Shaping an antibody Fv against a core-binding domain

The surface this antibody covers is mostly helical, with loops along its edges. It mixes leucines and aromatic rings with asparagines, glutamines and several charged side chains. It belongs to a core-binding (CB) domain-containing protein from Pseudomonadota, and the sequence here may be just one domain of that protein.

Target sequence: MTKQRLLDQVRDRIRTLHYSIRTEQAYVGWIKRFILYNNKKHPKDMGKLEIEAFLTHLAVKRNVSAGTQNQALNSILFLYRQVLNKGGRGVRSP

Starting Fv: VH: QVQLQQPGAELVQPGTSVRLSCKASGYSFEFYNMHWVKQRPGQGLEWIGEILPLLDRTNYNEKFKTKATLTVDKSSSTAYMQLSSLTSEDSAVYYCTRGGNPPTLLDYWGQGTLVTVSA VL: DIQMTQSPASLSASVGETVTITCRASGNVGGNLAWYQQKQGKSPQLLVYNVKYLADGVPSRFSGSESGTQYSLKINSLQPEDFGSYYCQHANEQSLTFGSGTKLELK

Computed backbone of the complex, before any changes:
């Protein structure tokens, strides 16, 4: 799956969940940065080590706030929860 | 289909510890936060804390930081909460519940474990 | 940290009535507010997310709204299955807080 098709799926899921356009832009932006930081490696082949390295990079090299780091983490996890590892609906009751 | 399975009840003695389990199925366990919530009989809901299995990253309500310890076993898709130094104040139903999107939105709930700390 | 003051603590109503339950936040929740329904003897279930959006399967007689720091859950034309307890919930990146709850009872 190409990076562009992956990001289109992310946008589609964000819109289905009624997130704002500002949230969509932030999530897509963080996911792009995560992929590029890891030399365009496909996210299905990445995991804990790549996510931790990226967050450490943000904290140490970019001096970003804890809140911004959490936004980055949530954006990356959204990709895995909603696009790659599809497990239940994020807002659905039983 | 997302399910969170908890034992129905635990009868325990004061001063001991208990480990509660929450077996998850129907989703990719490691990528979703697992939360724990306390409810004493006839009382409201009280958030205990959360764990992200992917990173073993925990975040506790300060009130419970010395009472509760959250862990996971990713190979069995099971979350655990250990409650230490049990007193009658710990008698309650304890729910596990999954954080969705955002991770603080609690979208699926276990049936709860009734912990009774007998004198 | 944001405190959630929920009112009323209990409410008696008849089938067919319209009721409103409120939560007042001590500060700005940024649209990160949810409502949960708990029927007696059961687990809580997600009802409303992001202030006003209904979870899947929730009837349209439920609606959420906000005005300043006050958040409301309105139930139009109560049905027998709507009786139980209701909790609002706020979270930020560090903590998650439930309101004290409202018990909705059949009059």
């Amino acid at each position: 799956m190409t990076k562009q098709r992956l990001l289109d799926q992310v946008r589609d899921r964000i819109r289905t969940l009624h997130y704002s356009i500002r949230t969509e832009q932030a999530y897509v932006g963080w996911i792009k940065r995560f992929i590029l930081y890891n030399n365009k490696k496909h996210p299905k082949d990445m995991g804990k080590l790549e996510i931790e390295a990226f967050l450490t990079h943000l904290a140490v090299k970019r001096n970003v706030s804890a809140g911004t780091q959490n936004q980055a983490l949530n954006s990356i996890l959204f990709l895995y929860r909603q696009v790659l590892n599809k497990g239940g609906r994020g807002v659905r009751s039983p | 289909q997302v399910q969170l399975q908890q034992p129905g009840a635990e009868l325990v003695q004061p001063g001991t510890s208990v480990r509660l389990s929450c077996k998850a199925s129907g989703y990719s366990f490691e990528f979703y936060n697992m939360h724990w919530v306390k409810q004493r009989p006839g009382q409201g809901l009280e958030w205990i804390g959360e764990i992200l299995p992917l990173l073993d990253r925990t975040n506790y309500n300060e009130k419970f930081k010395t009472k509760a310890t959250l862990t996971v076993d990713k190979s069995s898709s099971t979350a655990y909460m250990q409650l230490s130094s049990l007193t009658s104040e710990d008698s309650a139903v304890y729910y596990c519940t999954r954080g969705g999107n955002p991770p603080t939105l609690l979208d699926y709930w276990g049936q709860g474990t009734l912990v009774t700390v007998s004198a | 940290d944001i405190q959630m003051t929920q009112s009323p603590a209990s409410l008696s109503a008849s089938v067919g009535e319209t009721v409103t339950i409120t939560c007042r936040a001590s500060g700005n929740v940024g649209g990160n507010l949810a409502w949960y329904q708990q029927k007696q003897g059961k687990s809580p279930q997600l009802l409303v997310y992001n202030v006003k959006y209904l979870a899947d399967g929730v009837p349209s007689r439920f609606s959420g709204s906000e005005s300043g720091t006050q958040y409301s859950l309105k139930i139009n034309s109560l049905q027998p299955e709507d009786f139980g307890s209701y909790y609002c919930q706020h979270a930020n990146e560090q903590s998650l807080t439930f309101g004290s709850g409202t018990k909705l009872e059949l009059k």

All structures here are computed, and each outcome is inferred from how a predicted interface is rated, with nothing measured. Binder residues carry the prefix H: for the heavy chain or L: for the light chain, while target residues have no prefix. Numbering runs sequentially along each chain and follows no antibody scheme. Each round starts from the baseline, meaning the best design so far.

Round 1. L:E93L, in CDR-L3, is predicted to be tolerated, and the starting design remains the baseline. The glutamate only grazes Gly67 and Asn70, and leucine does the same. With so little contact in this pose, the charge seems to matter little.

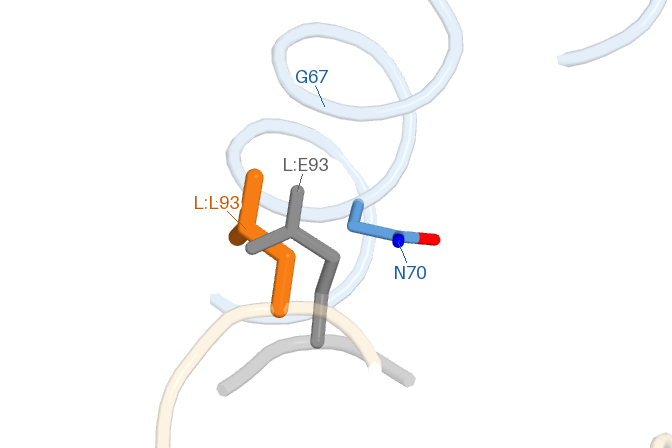
L:E93L beside Gly67 and Asn70, with the old side chain in gray, the new one in orange and target residues in blue. The close-ups each come from a single predicted structure, whose polar contacts are dashed; the text counts only contacts that most of the models share.

Round 2. H:N101H, in CDR-H3, scores about level with the baseline and is not kept. The asparagine rests against Phe78 and Gln82, hydrogen-bonds to Arg81 and makes a backbone hydrogen bond with Tyr19. Histidine keeps both bonds, adds one to Tyr27 and lies against Tyr19, Tyr27 and Phe78. The Gln82 contact goes, as does that of H:Pro103 with Asn74, so gains and losses may cancel.

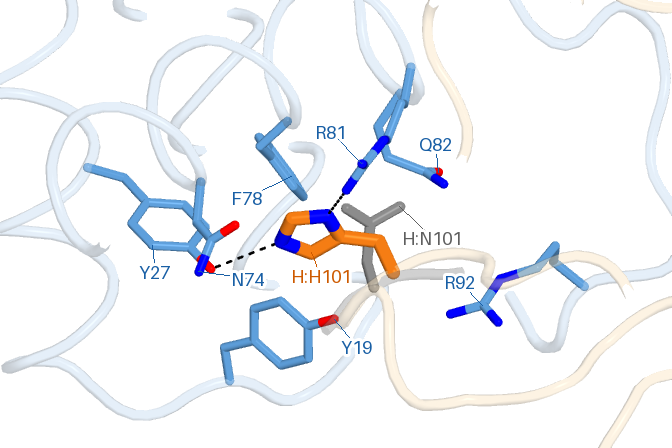
H:N101H among Tyr19, Tyr27, Phe78, Arg81 and Gln82.

Round 3. H:L105A, also in CDR-H3, is predicted to be neutral, leaving the baseline as it is. Neither side chain has a lasting contact with the target. Nearby, H:Asn101 trades its links to Tyr19, Phe78 and Arg81 for a hydrogen bond to Gln82, which suggests that this loop has more than one comparable arrangement.

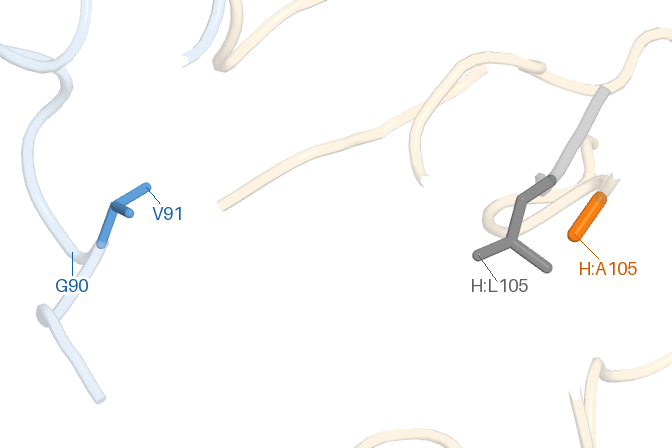
H:L105A with Gly90 and Val91.

Round 4. H:N101W scores below the baseline and is dropped. Tryptophan meets the same three aromatic residues as histidine did, but lacks the hydrogen bonds to Tyr19 and Arg81 that both asparagine and histidine make. New contacts elsewhere, with Arg81, Gly88 and Arg89, do not make up the difference. The likely lesson is that ring packing alone cannot replace polar bonding here.

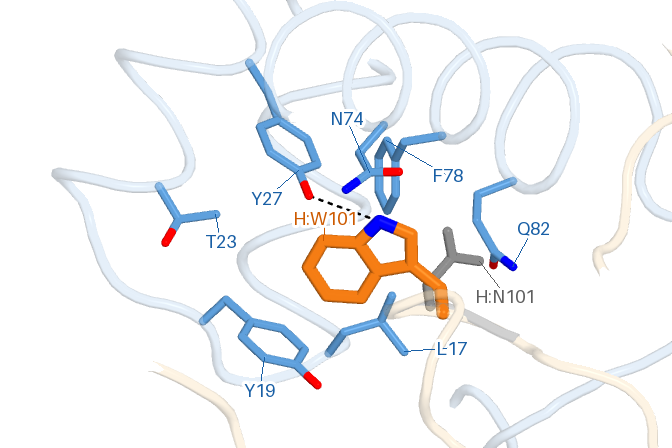
H:N101W among Tyr19, Tyr27, Phe78 and Gln82.

Round 5. L:N50S, in CDR-L2, is predicted to be tolerated but is not adopted. The asparagine only brushes Tyr19, and the shorter serine has no steady partner, so there is apparently little to lose.

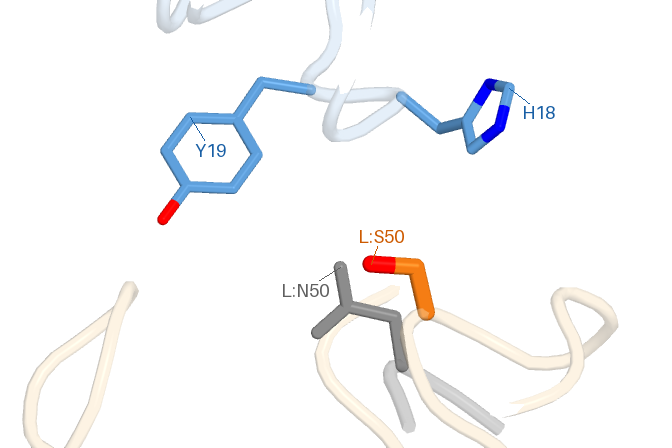
L:N50S with His18 and Tyr19.

Round 6. L:N50M scores on a par with the baseline, which stays in place. Methionine is longer and more hydrophobic, yet it too finds no stable hold on the target. A contact appears between H:Tyr108 and Arg89, without evident benefit.

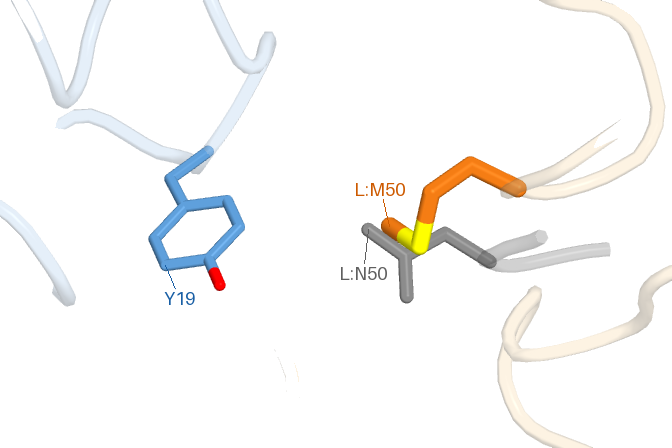
L:N50M with Tyr19.

Round 7. H:F31R, in CDR-H1, is predicted to be damaging and is discarded. The phenylalanine lies against Tyr80 and makes a backbone hydrogen bond with Arg81. Arginine keeps that bond but leaves Tyr80 to lie along Arg81, while L:Gln94 picks up Gly67. Losing an aromatic contact and bringing two positive charges together could each contribute to the drop.

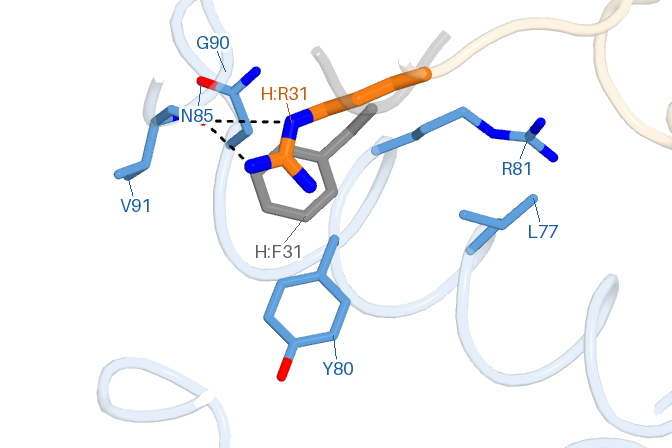
H:F31R with Leu77, Tyr80 and Arg81.

Round 8. H:G26L, in CDR-H1, makes no appreciable difference to the prediction and is left behind. Neither residue holds on to the target. H:Ser28 gains a hydrogen bond to the Lys86 backbone and H:Phe31 reaches the same lysine, but these additions bring no advantage.

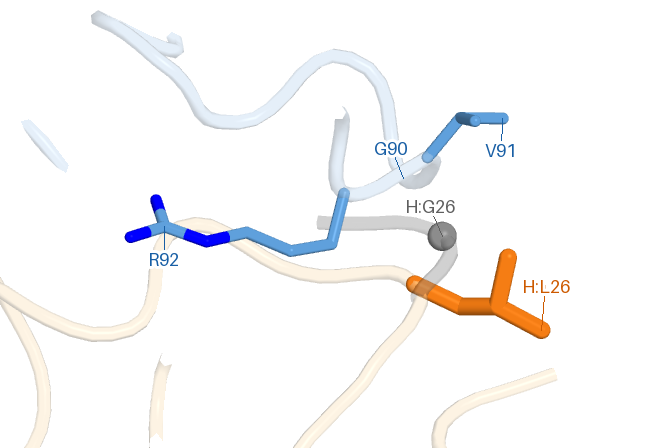
H:G26L with Gly90, Val91 and Arg92.

Round 9. H:F31W scores above the baseline and takes its place. Where phenylalanine packs only against Tyr80, tryptophan spans Ile51, Leu77, Tyr80, Arg81 and Lys86, with the backbone bond to Arg81 intact. The pose shifts too: H:Ser28 and H:Tyr32 meet Gly87, L:Gln94 meets Gly67, and H:Asn101 leaves Phe78. Taken with the arginine result, this suggests a site suited to a broad, uncharged ring that can cover hydrophobic side chains and the carbon stems of basic ones.

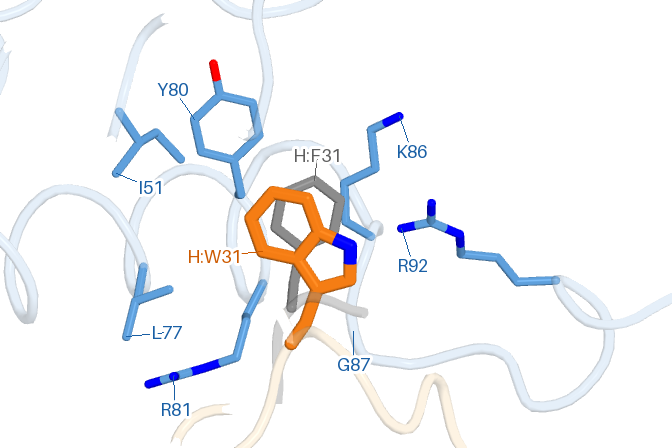
H:F31W among Ile51, Leu77, Tyr80, Arg81 and Lys86.

Round 10. H:N33W, in CDR-H1, is predicted to be advantageous and joins H:F31W in the baseline. The asparagine, which bonds to Arg81 in the starting design, by now only skims Leu77 and Arg81. Tryptophan settles against Leu73 and hydrogen-bonds to Asn74. Its indole offers both a nonpolar face and an NH donor, which plausibly suits this mixed patch of helix. Elsewhere, H:Asn59 bonds to Asn70 and L:Gln94 reaches Ala66, while H:Asn101 loses its backbone bond with Tyr19 and L:Glu93 its packing against Asn70.

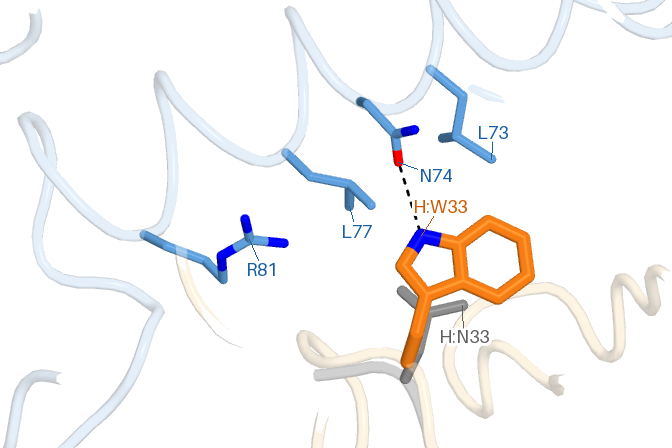
H:N33W with Leu73, Asn74, Leu77 and Arg81.

Round 11. Together, H:R57S in CDR-H2 and L:Y53S in CDR-L2 score far below the baseline, and neither is kept. The arginine hydrogen-bonds to Gln69 and Asn70, whereas serine reaches neither. The tyrosine rests on His18, which its replacement hardly touches. Both substitutions shorten a side chain that reaches the target, and either or both could account for the large loss.

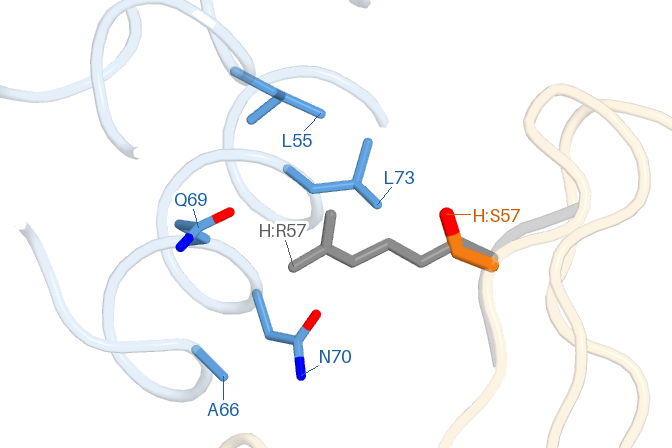
H:R57S with Gln69, Asn70 and Leu73.

Round 12. H:P103E in CDR-H3, paired with L:Q94T in CDR-L3, is predicted to be advantageous, and both carry forward. Glutamate preserves the proline's contact with Asn74 and adds a salt bridge to Arg81. Threonine gives up the glutamine's packing against Ala66 and Gly67, only grazing them and Asn70. The new charge pair is an appealing explanation, but neither substitution is tested alone, so the credit belongs to the two together.

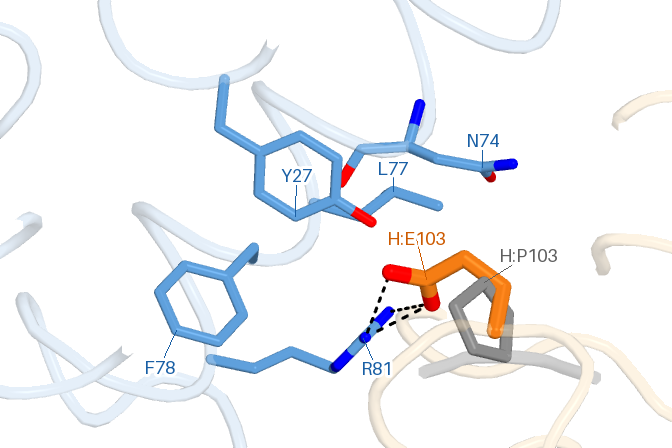
H:P103E with Asn74, Leu77, Phe78 and Arg81.

Round 13. The combination of H:D56S and L:E93D is predicted to be tolerated, and the baseline stands. Position H:56, in CDR-H2, has no steady target contact either way. L:Glu93 is by now well engaged, lying against Gly67 and Gln71 with a hydrogen bond to Asn74 and a backbone bond with Asn70. Aspartate reproduces all of this and adds packing against Asn70, consistent with a conservative exchange.

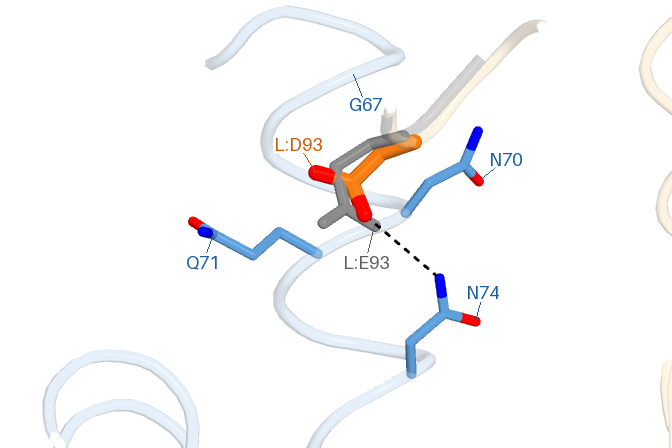
L:E93D with Gly67, Asn70, Gln71 and Asn74.

Round 14. H:N101E with L:E93D scores about the same as the baseline and is not retained. H:Glu101 turns the asparagine's hydrogen bond with Arg81 into a salt bridge, keeps Gln82, and adds Phe78 and a backbone bond with Arg92. However, H:Glu103 loses its own bridge to Arg81 and bonds to Asn74, while L:Asp93 lacks the bond that L:Glu93 makes there. The salt bridge appears simply to change hands.

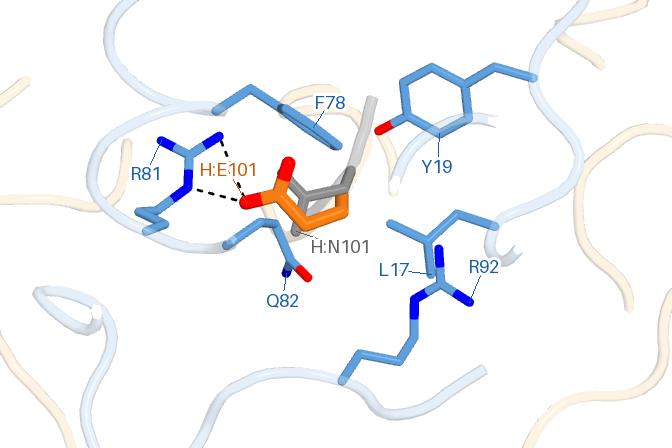
H:N101E with Phe78, Arg81, Gln82 and Arg92.

Round 15. H:N101E, this time with L:N32L in CDR-L1, is predicted to be neutral, so the baseline is unchanged. Neither residue at L:32 engages the target. H:Glu101 repeats its contacts from the previous round and also reaches Leu17 and Tyr19, while H:Trp33 loses a contact with Leu77. Once more H:Glu103 gives up Arg81, supporting the idea that the two glutamates compete for one partner.

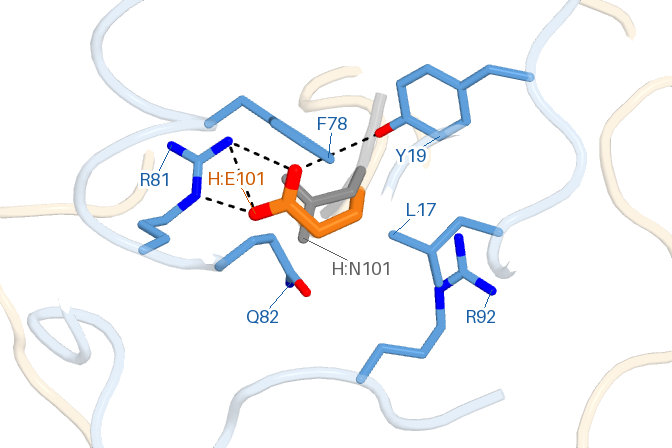
H:N101E with Leu17, Tyr19, Phe78, Arg81 and Arg92.

Round 16. H:E103P and L:E93Y are jointly predicted to be damaging and are set aside. Restoring proline keeps the packing against Asn74 but removes the salt bridge, although Arg81 gains a backbone bond with H:Gly100. Tyrosine at L:93 lies against Gly67, Asn70 and Gln71 and keeps the backbone bond with Asn70, but loses the hydrogen bond to Asn74. Two acidic side chains disappear at once, so their effects cannot be separated.

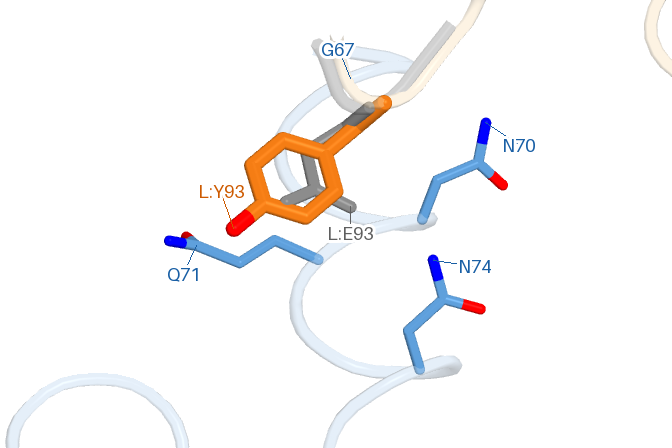
L:E93Y with Gly67, Asn70, Gln71 and Asn74.

Round 17. H:L54W, in CDR-H2, scores below the baseline and is not kept. Leucine touches only Lys48, whereas tryptophan also covers Ile51, Glu52 and Leu77 and hydrogen-bonds to Glu52. Other heavy-chain residues gain contacts with Gly88, Arg89 and Val91. Against that, H:Trp31 loses Lys86 and H:Trp33 loses Leu77. The new ring may crowd the two tryptophans already in place, though the contacts alone do not clearly explain the result.

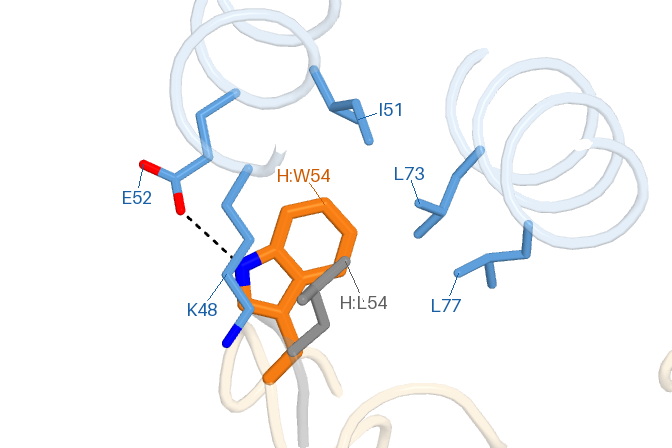
H:L54W with Lys48, Ile51, Glu52 and Leu77.

Round 18. H:L52I, in CDR-H2, is predicted to be tolerated and does not replace the baseline. Leucine touches Leu73 and Leu77, while isoleucine keeps only Leu77. The loss may cost little because H:Trp33 and H:Leu55 also cover Leu73.

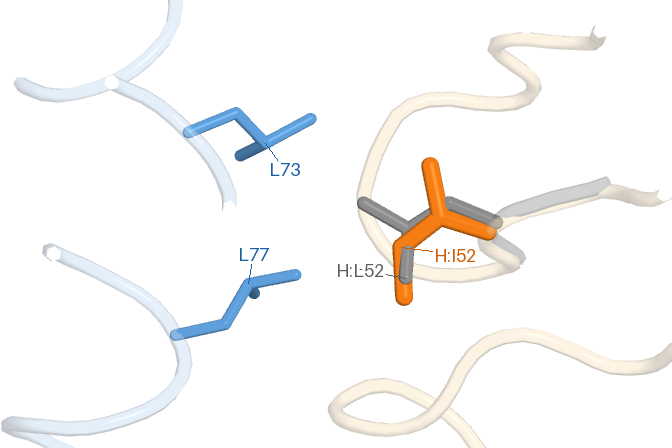
H:L52I with Leu73 and Leu77.

The best design overall is the baseline set in round 12, carrying H:F31W, H:N33W, H:P103E and L:Q94T. It scores far above the starting design, and its interface is predicted with confidence.

Final Fv: VH: QVQLQQPGAELVQPGTSVRLSCKASGYSFEWYWMHWVKQRPGQGLEWIGEILPLLDRTNYNEKFKTKATLTVDKSSSTAYMQLSSLTSEDSAVYYCTRGGNPETLLDYWGQGTLVTVSA VL: DIQMTQSPASLSASVGETVTITCRASGNVGGNLAWYQQKQGKSPQLLVYNVKYLADGVPSRFSGSESGTQYSLKINSLQPEDFGSYYCQHANETSLTFGSGTKLELK

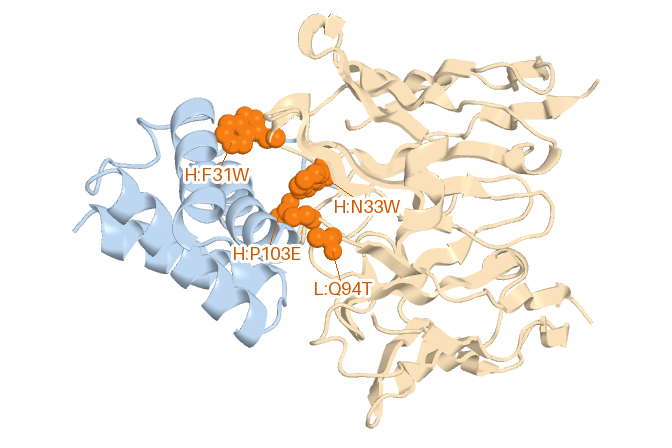
The whole final complex, with the target in pale blue, the binder in pale orange and the side chains that differ from the start as orange spheres.

The predictions favor a binder that covers the helix from Leu73 to Arg81 with large aromatic side chains. The clearest evidence is for tryptophan at H:31, reaching Ile51, Leu77 and Tyr80, and at H:33, covering Leu73 and Leu77 while bonding to Asn74. Aliphatic residues at H:52, H:54 and H:55 complete this patch, with leucine or isoleucine serving at H:52.

Around it, the favored design supplies polar partners. Arg81 takes a salt bridge from H:Glu103 and a hydrogen bond from H:Asn101, Gln69 and Asn70 meet H:Arg57, and Asn74 meets an acidic residue at L:93. At the edge, L:Tyr53 rests on His18. Support for H:Glu103, H:Arg57, L:Tyr53 and the acid at L:93 comes only from paired substitutions, so their individual worth is less certain.

The predictions argue against arginine at H:31, tryptophan at H:54 or H:101, trimming both H:Arg57 and L:Tyr53 to serine, and replacing the acids at H:103 and L:93 together with proline and tyrosine. A second acid near Arg81 brings no evident gain, and neither do substitutions at positions that hardly reach the target. Extra contacts alone do not ensure a better prediction, so each is best weighed against the contacts it displaces.